The target is a Gfo/Idh/MocA family protein from Campylobacter jejuni, possibly a single domain of it.

Target sequence: MGNVAFLGAGAIASKVAPMLKQAGFTPYAVGSLSNAKEFASAYGFSKFYTNYEELVKDENIDLVYINTPHSLHYSHIKLCLQNAKMCFVKSLLH

Starting antibody Fv, each chain numbered sequentially: VH: EVQLQQSGPELVKPGASVKISCKASGYDIEELEMNWMKQSPEKSLEWIGEIDPDIGDTTDNQKFKAKATLTVDKSSSTAYMQLKSLTSEDSAVYYCARGFLTYWGQGTSVTVSS VL: DIVLTQSPASLAVSLGQRATISCRASESLSSGRSKLMQWYQQKPGQPPKVLIYALSDLQSGVPARFSGSGSGTDFSLNIHPVEEDDIAMYFCQQGGYPPYTFGGGTKLEIK

This is the structural model for those sequences.
């Protein structure tokens, strides 16, 4: 099972989080500037971060799901890649 | 400090429309969904729906789908709810709340007088 | 829709005693979504104030005399010891299954 970290804890993150275990992933960490602690507690993530740079340095993360606002995706993808993290970006499709 | 500042009270006639604003400060409005609730004098709180302010998608309570339209203006950090075809049953206090409903606006009283 | 039934509708408790407010869901909330049960306090003329989020976590600034628990269909809010400032309406809310729903409320009074 892969350890998944979320960047961002908004509406799409809330829809995806309940599906992680069925997809074979472990909800490991969530990063959010606003509600990381609440999101982690509500959906059973083991850790939370309020600083994305600290999150991407966590060596136990296998995959990052980027769920931040679209305008920030380039910088957040770059942050993940600079820290050798495989990442996926949220989609508008169901 | 997170604040959600709602527009002032509305007194309107049946059949009219109102548009309630909810201005967010202390966080980036694009980060979290915005929710709307109705509280009438005789009833508990009812969830109207939520909007994802980044992409504009909504999840609506079917009961309110024909009544309420949710929008957001990212540049002014303001969410809106329009209520149309007002009747006396729409008289209530309306709230916005972000994310898991842990921060609420102060409420907007709407009174529909016949 | 998941209906949340609160009981009692009204509760009078002596200062220093325990108040227990029940919230029953019309359908079982799965263990993964039962953590989306929340409790609110509302005083006249004010918006609801969150007390408990994620089933049992205290919101910042809320006294430890408030606690939440439950699973499946049965959830509760406990207040011990009850203080004068606790006179208010209390609501449960589920955020796991749209449409999100609230309980009908419980009025707490001091006798």

All structures and binding effects here come from computation rather than measurement.

What does heavy D52R/I55T/F100Y do? Predicted binding is far weaker, and no reliable pose emerges. Heavy Asp52 originally rests against target Ala11, heavy Ile55 grazes target Ile12 and Leu92, and heavy Phe100 lies across target Glu38, Phe39, Ala42 and Tyr43. A long, positive arginine may fit poorly at heavy 52, but no substitution is tested alone.

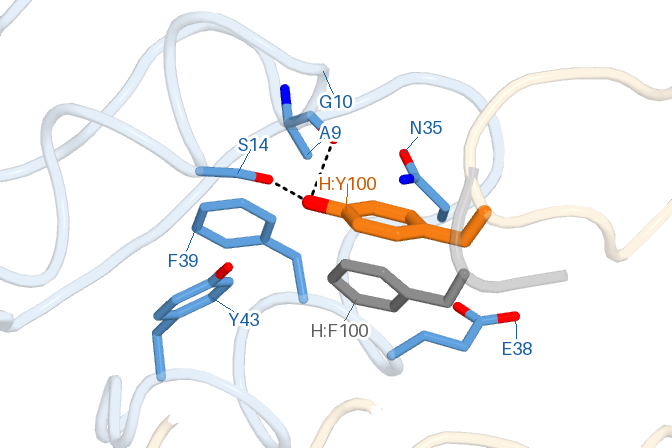
Heavy F100Y near target Glu38, Phe39 and Tyr43, with the old side chain gray, the new one orange and the target blue. Only one of the repeated predictions is pictured each time, with dashes for its possible hydrogen bonds; some don't hold up in repeat predictions, and the text doesn't count them.

How does heavy E31K/I55L with light Y53Q/A54V fare? This mutant is far inferior by the score and has no trustworthy pose. Charge reversal at heavy Glu31 could disturb its hydrogen bond to target Ser34. Light Tyr53, beside target Glu38, and light Ala54, against target Ser41 and Ala42, also change, so the cause is uncertain.

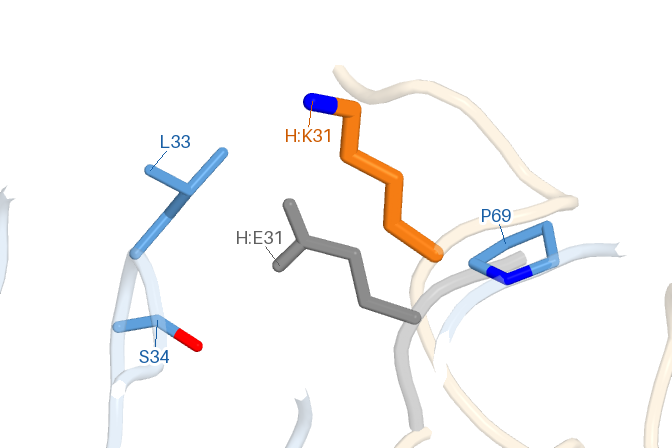
Heavy E31K beside target Leu33 and Ser34.

What follows from heavy D28Y/E33Q in CDR-H1? The pair is predicted to improve binding and becomes the current lead. Heavy Gln33 keeps the glutamate's hydrogen bond to the target Ala11 backbone and adds one to target Ser14, plausibly because an amide can donate as well as accept. Light Lys35 gains a backbone bond to target Ala42. Neither residue at heavy 28 makes steady contact, though an indirect contribution is possible.

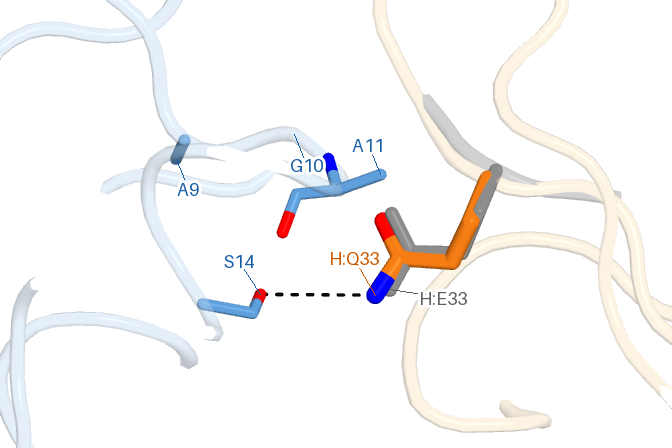
Heavy E33Q beside target Ala11 and Ser14.

How does heavy D52L with light R33H compare with the current lead? It is predicted to impair binding greatly. Heavy Leu52 still touches target Ala11, and light His33 still touches target Pro18. However, heavy Gln33 loses its bond to target Ser14 and heavy Asp54 its salt bridge to target Lys90. These losses may outweigh a new hydrogen bond from heavy Tyr28 to target Ser71.

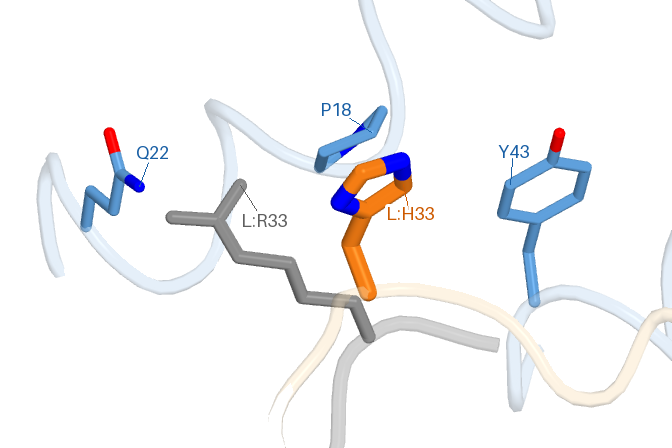
Light R33H near target Pro18 and Gln22.

What about heavy Y27K with light L36F? Predicted binding is much weaker. Heavy Lys27 loses the tyrosine's faint contact with target Ser34, while the bulkier light Phe36 meets target Ala42 and Tyr43 just as leucine does. Heavy Tyr103 gains a hydrogen bond to target Glu38, but the bonds from heavy Gln33 to target Ser14 and light Lys35 to target Ala42 disappear, suggesting a shifted fit.

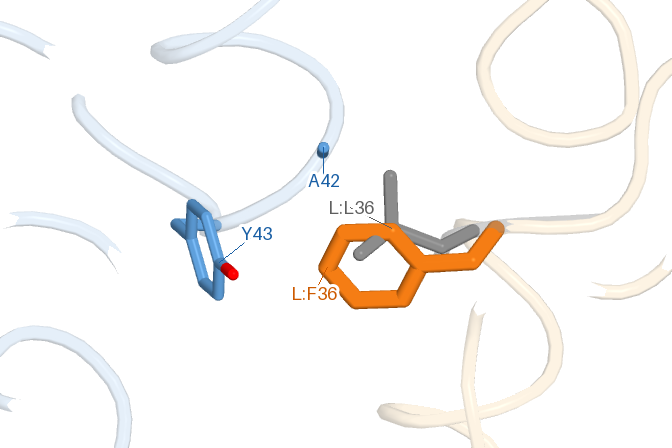
Light L36F beside target Ala42 and Tyr43.

Where does heavy E30N/I55H rank? By the score it is far inferior. Heavy Asn30 retains the contact with target Pro69, and heavy His55, like isoleucine, only brushes target Ile12. Neighboring heavy Asp54 loses its salt bridge to target Lys90, a possible reason for the decline.

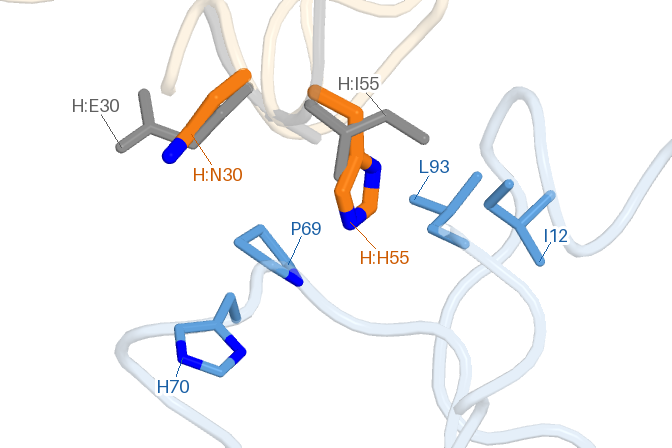
Heavy I55H and E30N near target Ile12, Pro69 and His70.

What is the effect of heavy E30G/D54N/R98I/F100H? Binding is predicted to be far weaker, with no dependable pose. Neutral heavy Asn54 cannot form the salt bridge to target Lys90, and heavy Gly30 has no side chain to offer target Pro69. Heavy Arg98, near target Ser34, and the hydrophobic ring of heavy Phe100 go too, leaving several possible causes.

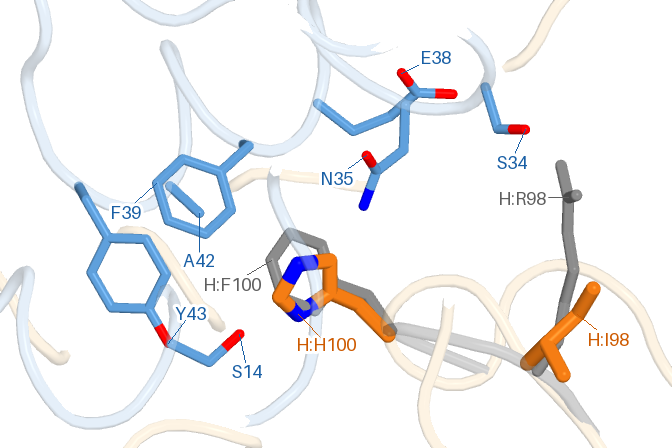
Heavy F100H and R98I overlaid on the earlier pose, near target Ser34, Glu38 and Tyr43.

How does heavy Y27T/R98G perform? It is predicted to impair binding severely, and its placement is uncertain. Both original residues only skim target Ser34, so direct contacts explain little. These large side chains may instead support the shapes of CDR-H1 and CDR-H3.

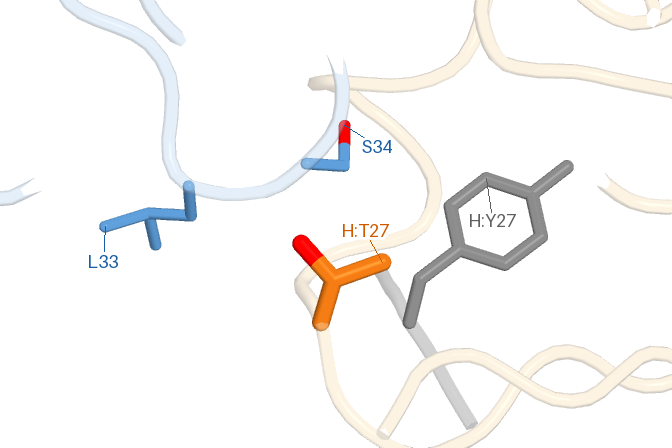
Heavy Y27T near target Leu33 and Ser34.

What happens with light R33Q/D57E? Predicted binding is about the same, and the current lead stays. Light Gln33 gives up arginine's contact with target Pro18, while the longer light Glu57 brushes target Ser41 without aspartate's hydrogen bond. Both interactions appear dispensable here.

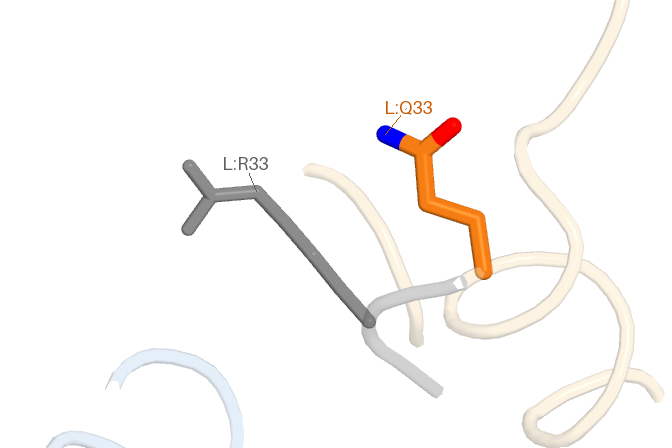
Light R33Q with the old binder overlaid on the new pose, and no target residue close enough to draw.

How does heavy D52L/D54E/F100M with light Y53I score? The mutant is far inferior. Heavy Glu54 preserves the salt bridge to target Lys90, while heavy Leu52 and light Ile53 still meet target Ala11 and Glu38, respectively. Heavy Met100 no longer reaches target Tyr43, and the bonds to target Ser14 and Ala42 vanish. Both mutants containing heavy D52L lose the target Ser14 bond, hinting that the aspartate helps position heavy Gln33.

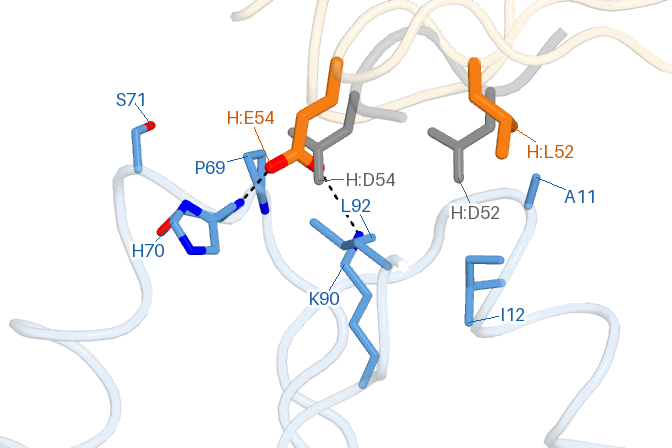
Heavy D54E and D52L near target Ala11, His70 and Lys90.

What comes of heavy F100Y with light S34A/K35Q/L36Q? Predicted binding is weaker. Heavy Tyr100 hydrogen bonds to target Ser14 and touches target Asn35 but leaves target Glu38 and Ala42. Light Gln35 and Gln36 bond to the backbone of target Ser41 and Ala42, respectively, while light Ala34 loses serine's contact with target Tyr43. The new polar bonds may not repay the cost of shedding water at this partly hydrophobic patch.

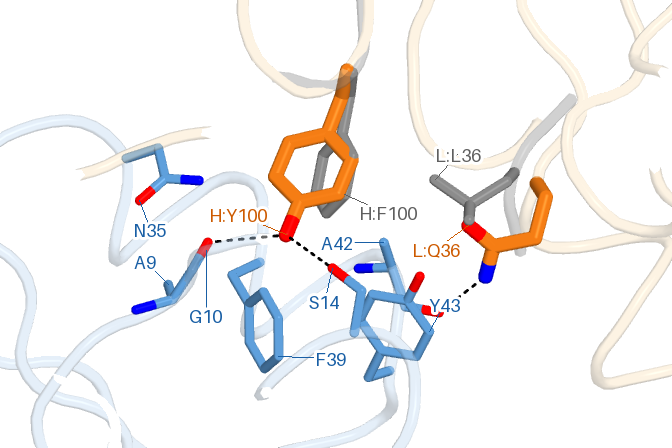
Heavy F100Y and light L36Q near target Ser14, Ala42 and Tyr43.

And heavy R98F with light R33K? The pair is predicted to impair binding greatly and yields no convincing pose. Light Lys33 conserves the charge near target Pro18, where glutamine appears tolerated. Suspicion therefore falls on replacing heavy Arg98, near target Ser34, with an uncharged ring.

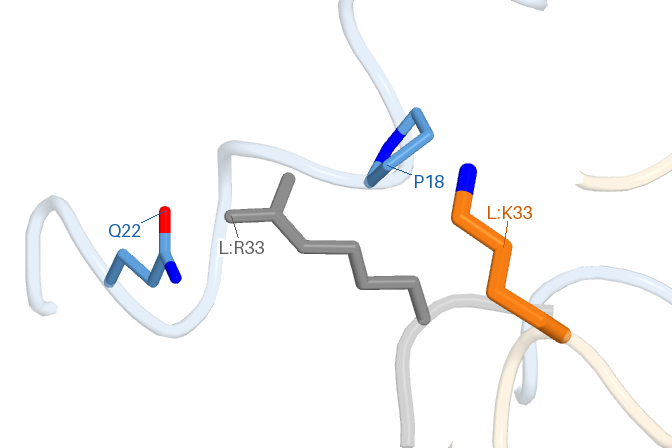
Light R33K overlaid on the earlier pose, near target Pro18 and Gln22.

What does heavy F100L with light S31E/Q59K bring? It is superior by the score and becomes the current lead. Light Lys59 forms a salt bridge to target Glu38, where glutamine made no steady contact. The smaller heavy Leu100 keeps only target Tyr43, perhaps making room for heavy Thr102, which now hydrogen bonds to target Glu38. Light Glu31 just grazes target Pro18. Better pairing of target Glu38 plausibly outweighs the lost backbone bond to target Ala42.

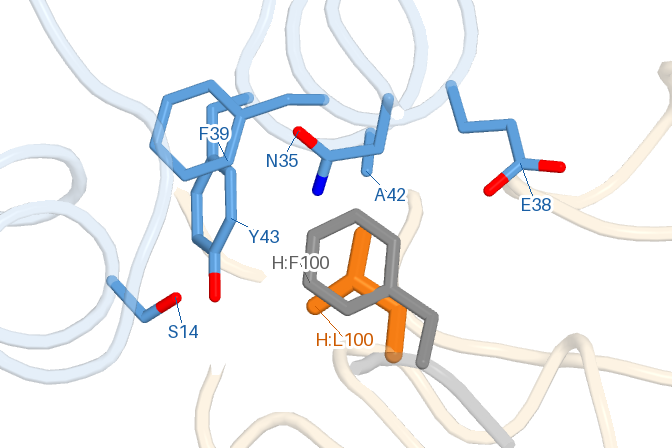
Heavy F100L near target Glu38, Phe39 and Tyr43.

How does heavy Y27S/R98E with light A54L turn out? Predicted binding is far weaker, without a credible pose. Leucine may crowd target Ser41 and Ala42, where light Ala54 sits. The mutant also removes heavy Tyr27 and reverses the charge of heavy Arg98, both near target Ser34, so their effects cannot be separated.

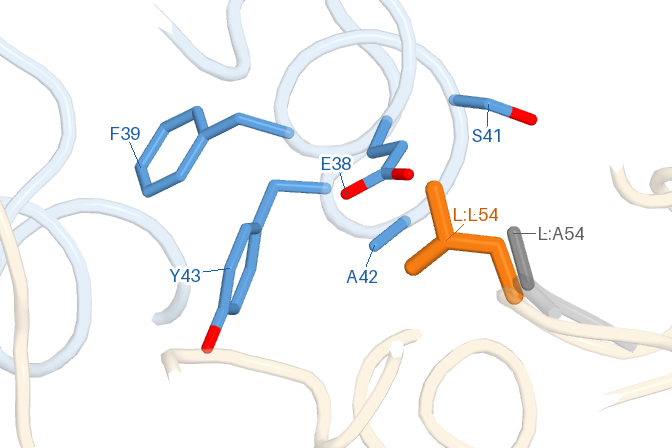
Light A54L overlaid on the earlier pose, beside target Ser41 and Ala42.

What results from heavy D54I/T102G with light E31M/R33L? It scores as far inferior. Heavy Ile54 keeps target Pro69 but cannot reproduce aspartate's bonds to target His70 and Lys90. Heavy Gly102 lacks the hydroxyl that engaged target Glu38, and both light positions lose touch with target Pro18. Stripping polar partners from two charged target residues is the likely cost.

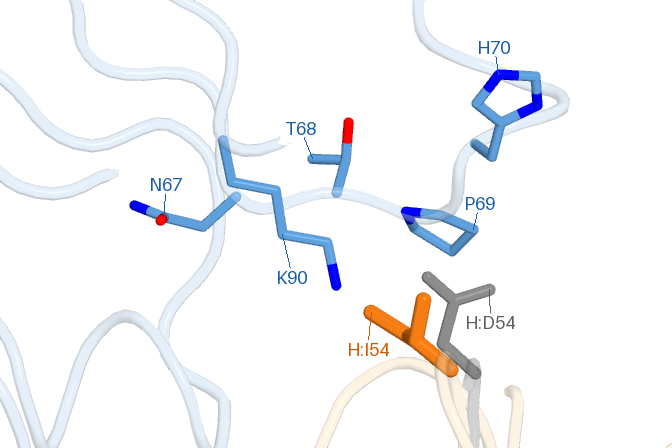
Heavy D54I near target Pro69, His70 and Lys90.

How does heavy E30L/L32V with light D57E/G96A compare? It is predicted to improve binding and takes over as the current lead. Heavy Leu30 offers target Pro69 a nonpolar partner in place of a charge, and heavy Tyr28 now joins it. The smaller heavy Val32 still touches target Asn35 and may make room for heavy Arg98, which now hydrogen bonds to target Ser34 and its backbone. Light Glu57 rests against target Ser41 without a hydrogen bond, light Ala96 makes no steady contact, and heavy Leu100 leaves target Tyr43. No single substitution can be credited.

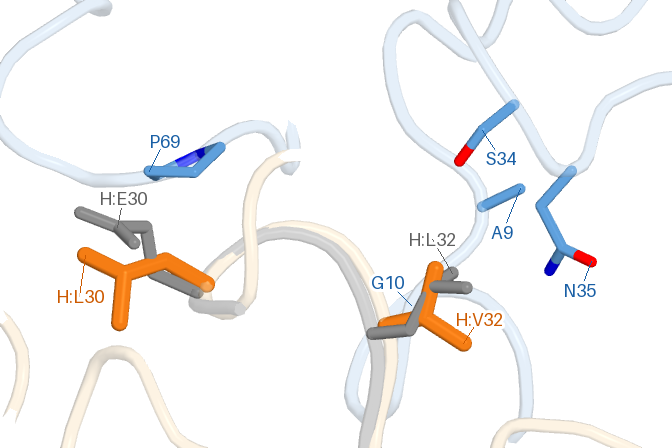
Heavy L32V and E30L near target Ser34, Asn35 and Pro69.

What does heavy L30V/D54F/I55V change? Predicted binding is weaker. Heavy Phe54 spreads over target Thr68, Pro69, His70 and Leu92 but forfeits the backbone hydrogen bond to target His70 and the salt bridge to target Lys90. The shorter heavy Val30 only grazes target Pro69, heavy Tyr28 loses it, and heavy Val55 merely brushes target Leu92. The ring's wider contact apparently does not compensate.

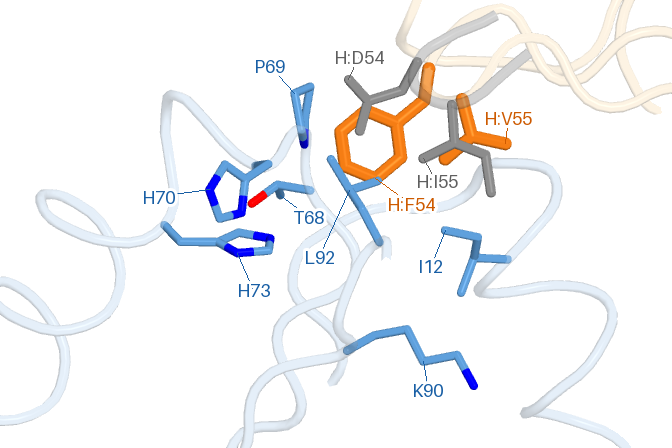
Heavy D54F and I55V near target Pro69, His70, Lys90 and Leu92.

The best design overall carries heavy D28Y/E30L/L32V/E33Q/F100L and light S31E/D57E/Q59K/G96A. Its predicted binding is far stronger than the starting design's, and its interface is modelled with confidence.

Final sequence: VH: EVQLQQSGPELVKPGASVKISCKASGYYILEVQMNWMKQSPEKSLEWIGEIDPDIGDTTDNQKFKAKATLTVDKSSSTAYMQLKSLTSEDSAVYYCARGLLTYWGQGTSVTVSS VL: DIVLTQSPASLAVSLGQRATISCRASESLSEGRSKLMQWYQQKPGQPPKVLIYALSELKSGVPARFSGSGSGTDFSLNIHPVEEDDIAMYFCQQGAYPPYTFGGGTKLEIK

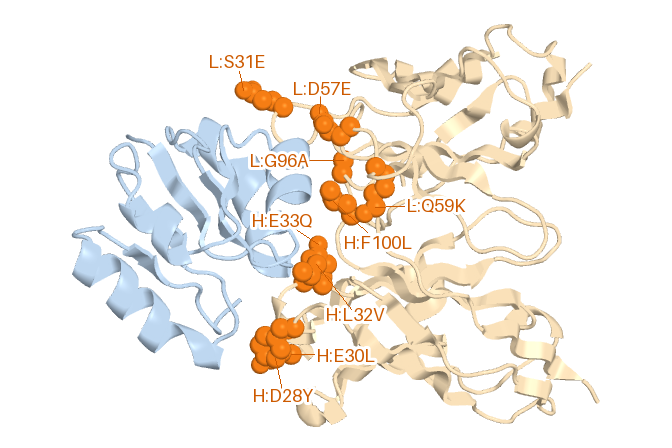
The whole final complex, with the target pale blue, the binder pale orange and side chains that differ from the start as orange spheres.

The predictions favor matched partners for the target's polar groups: aspartate at heavy 54 for target His70 and Lys90, glutamine at heavy 33 for target Ala11 and Ser14, and heavy Glu31 and Arg98 for target Ser34. For target Glu38, they favor a hydroxyl at heavy 102 and a positive charge at light 59. Heavy Tyr28 and Leu30 cover target Pro69, while heavy Leu100 and light Leu36 and Ala54 supply modestly sized nonpolar groups along the target helix from Glu38 to Tyr43. Contact with target Pro18 seems optional.

The predictions disfavor removing the charge at heavy 54, enlarging light Ala54, or replacing heavy Tyr27, Asp52, Ile55 or Arg98. Because these substitutions always come with others, each preference remains an inference.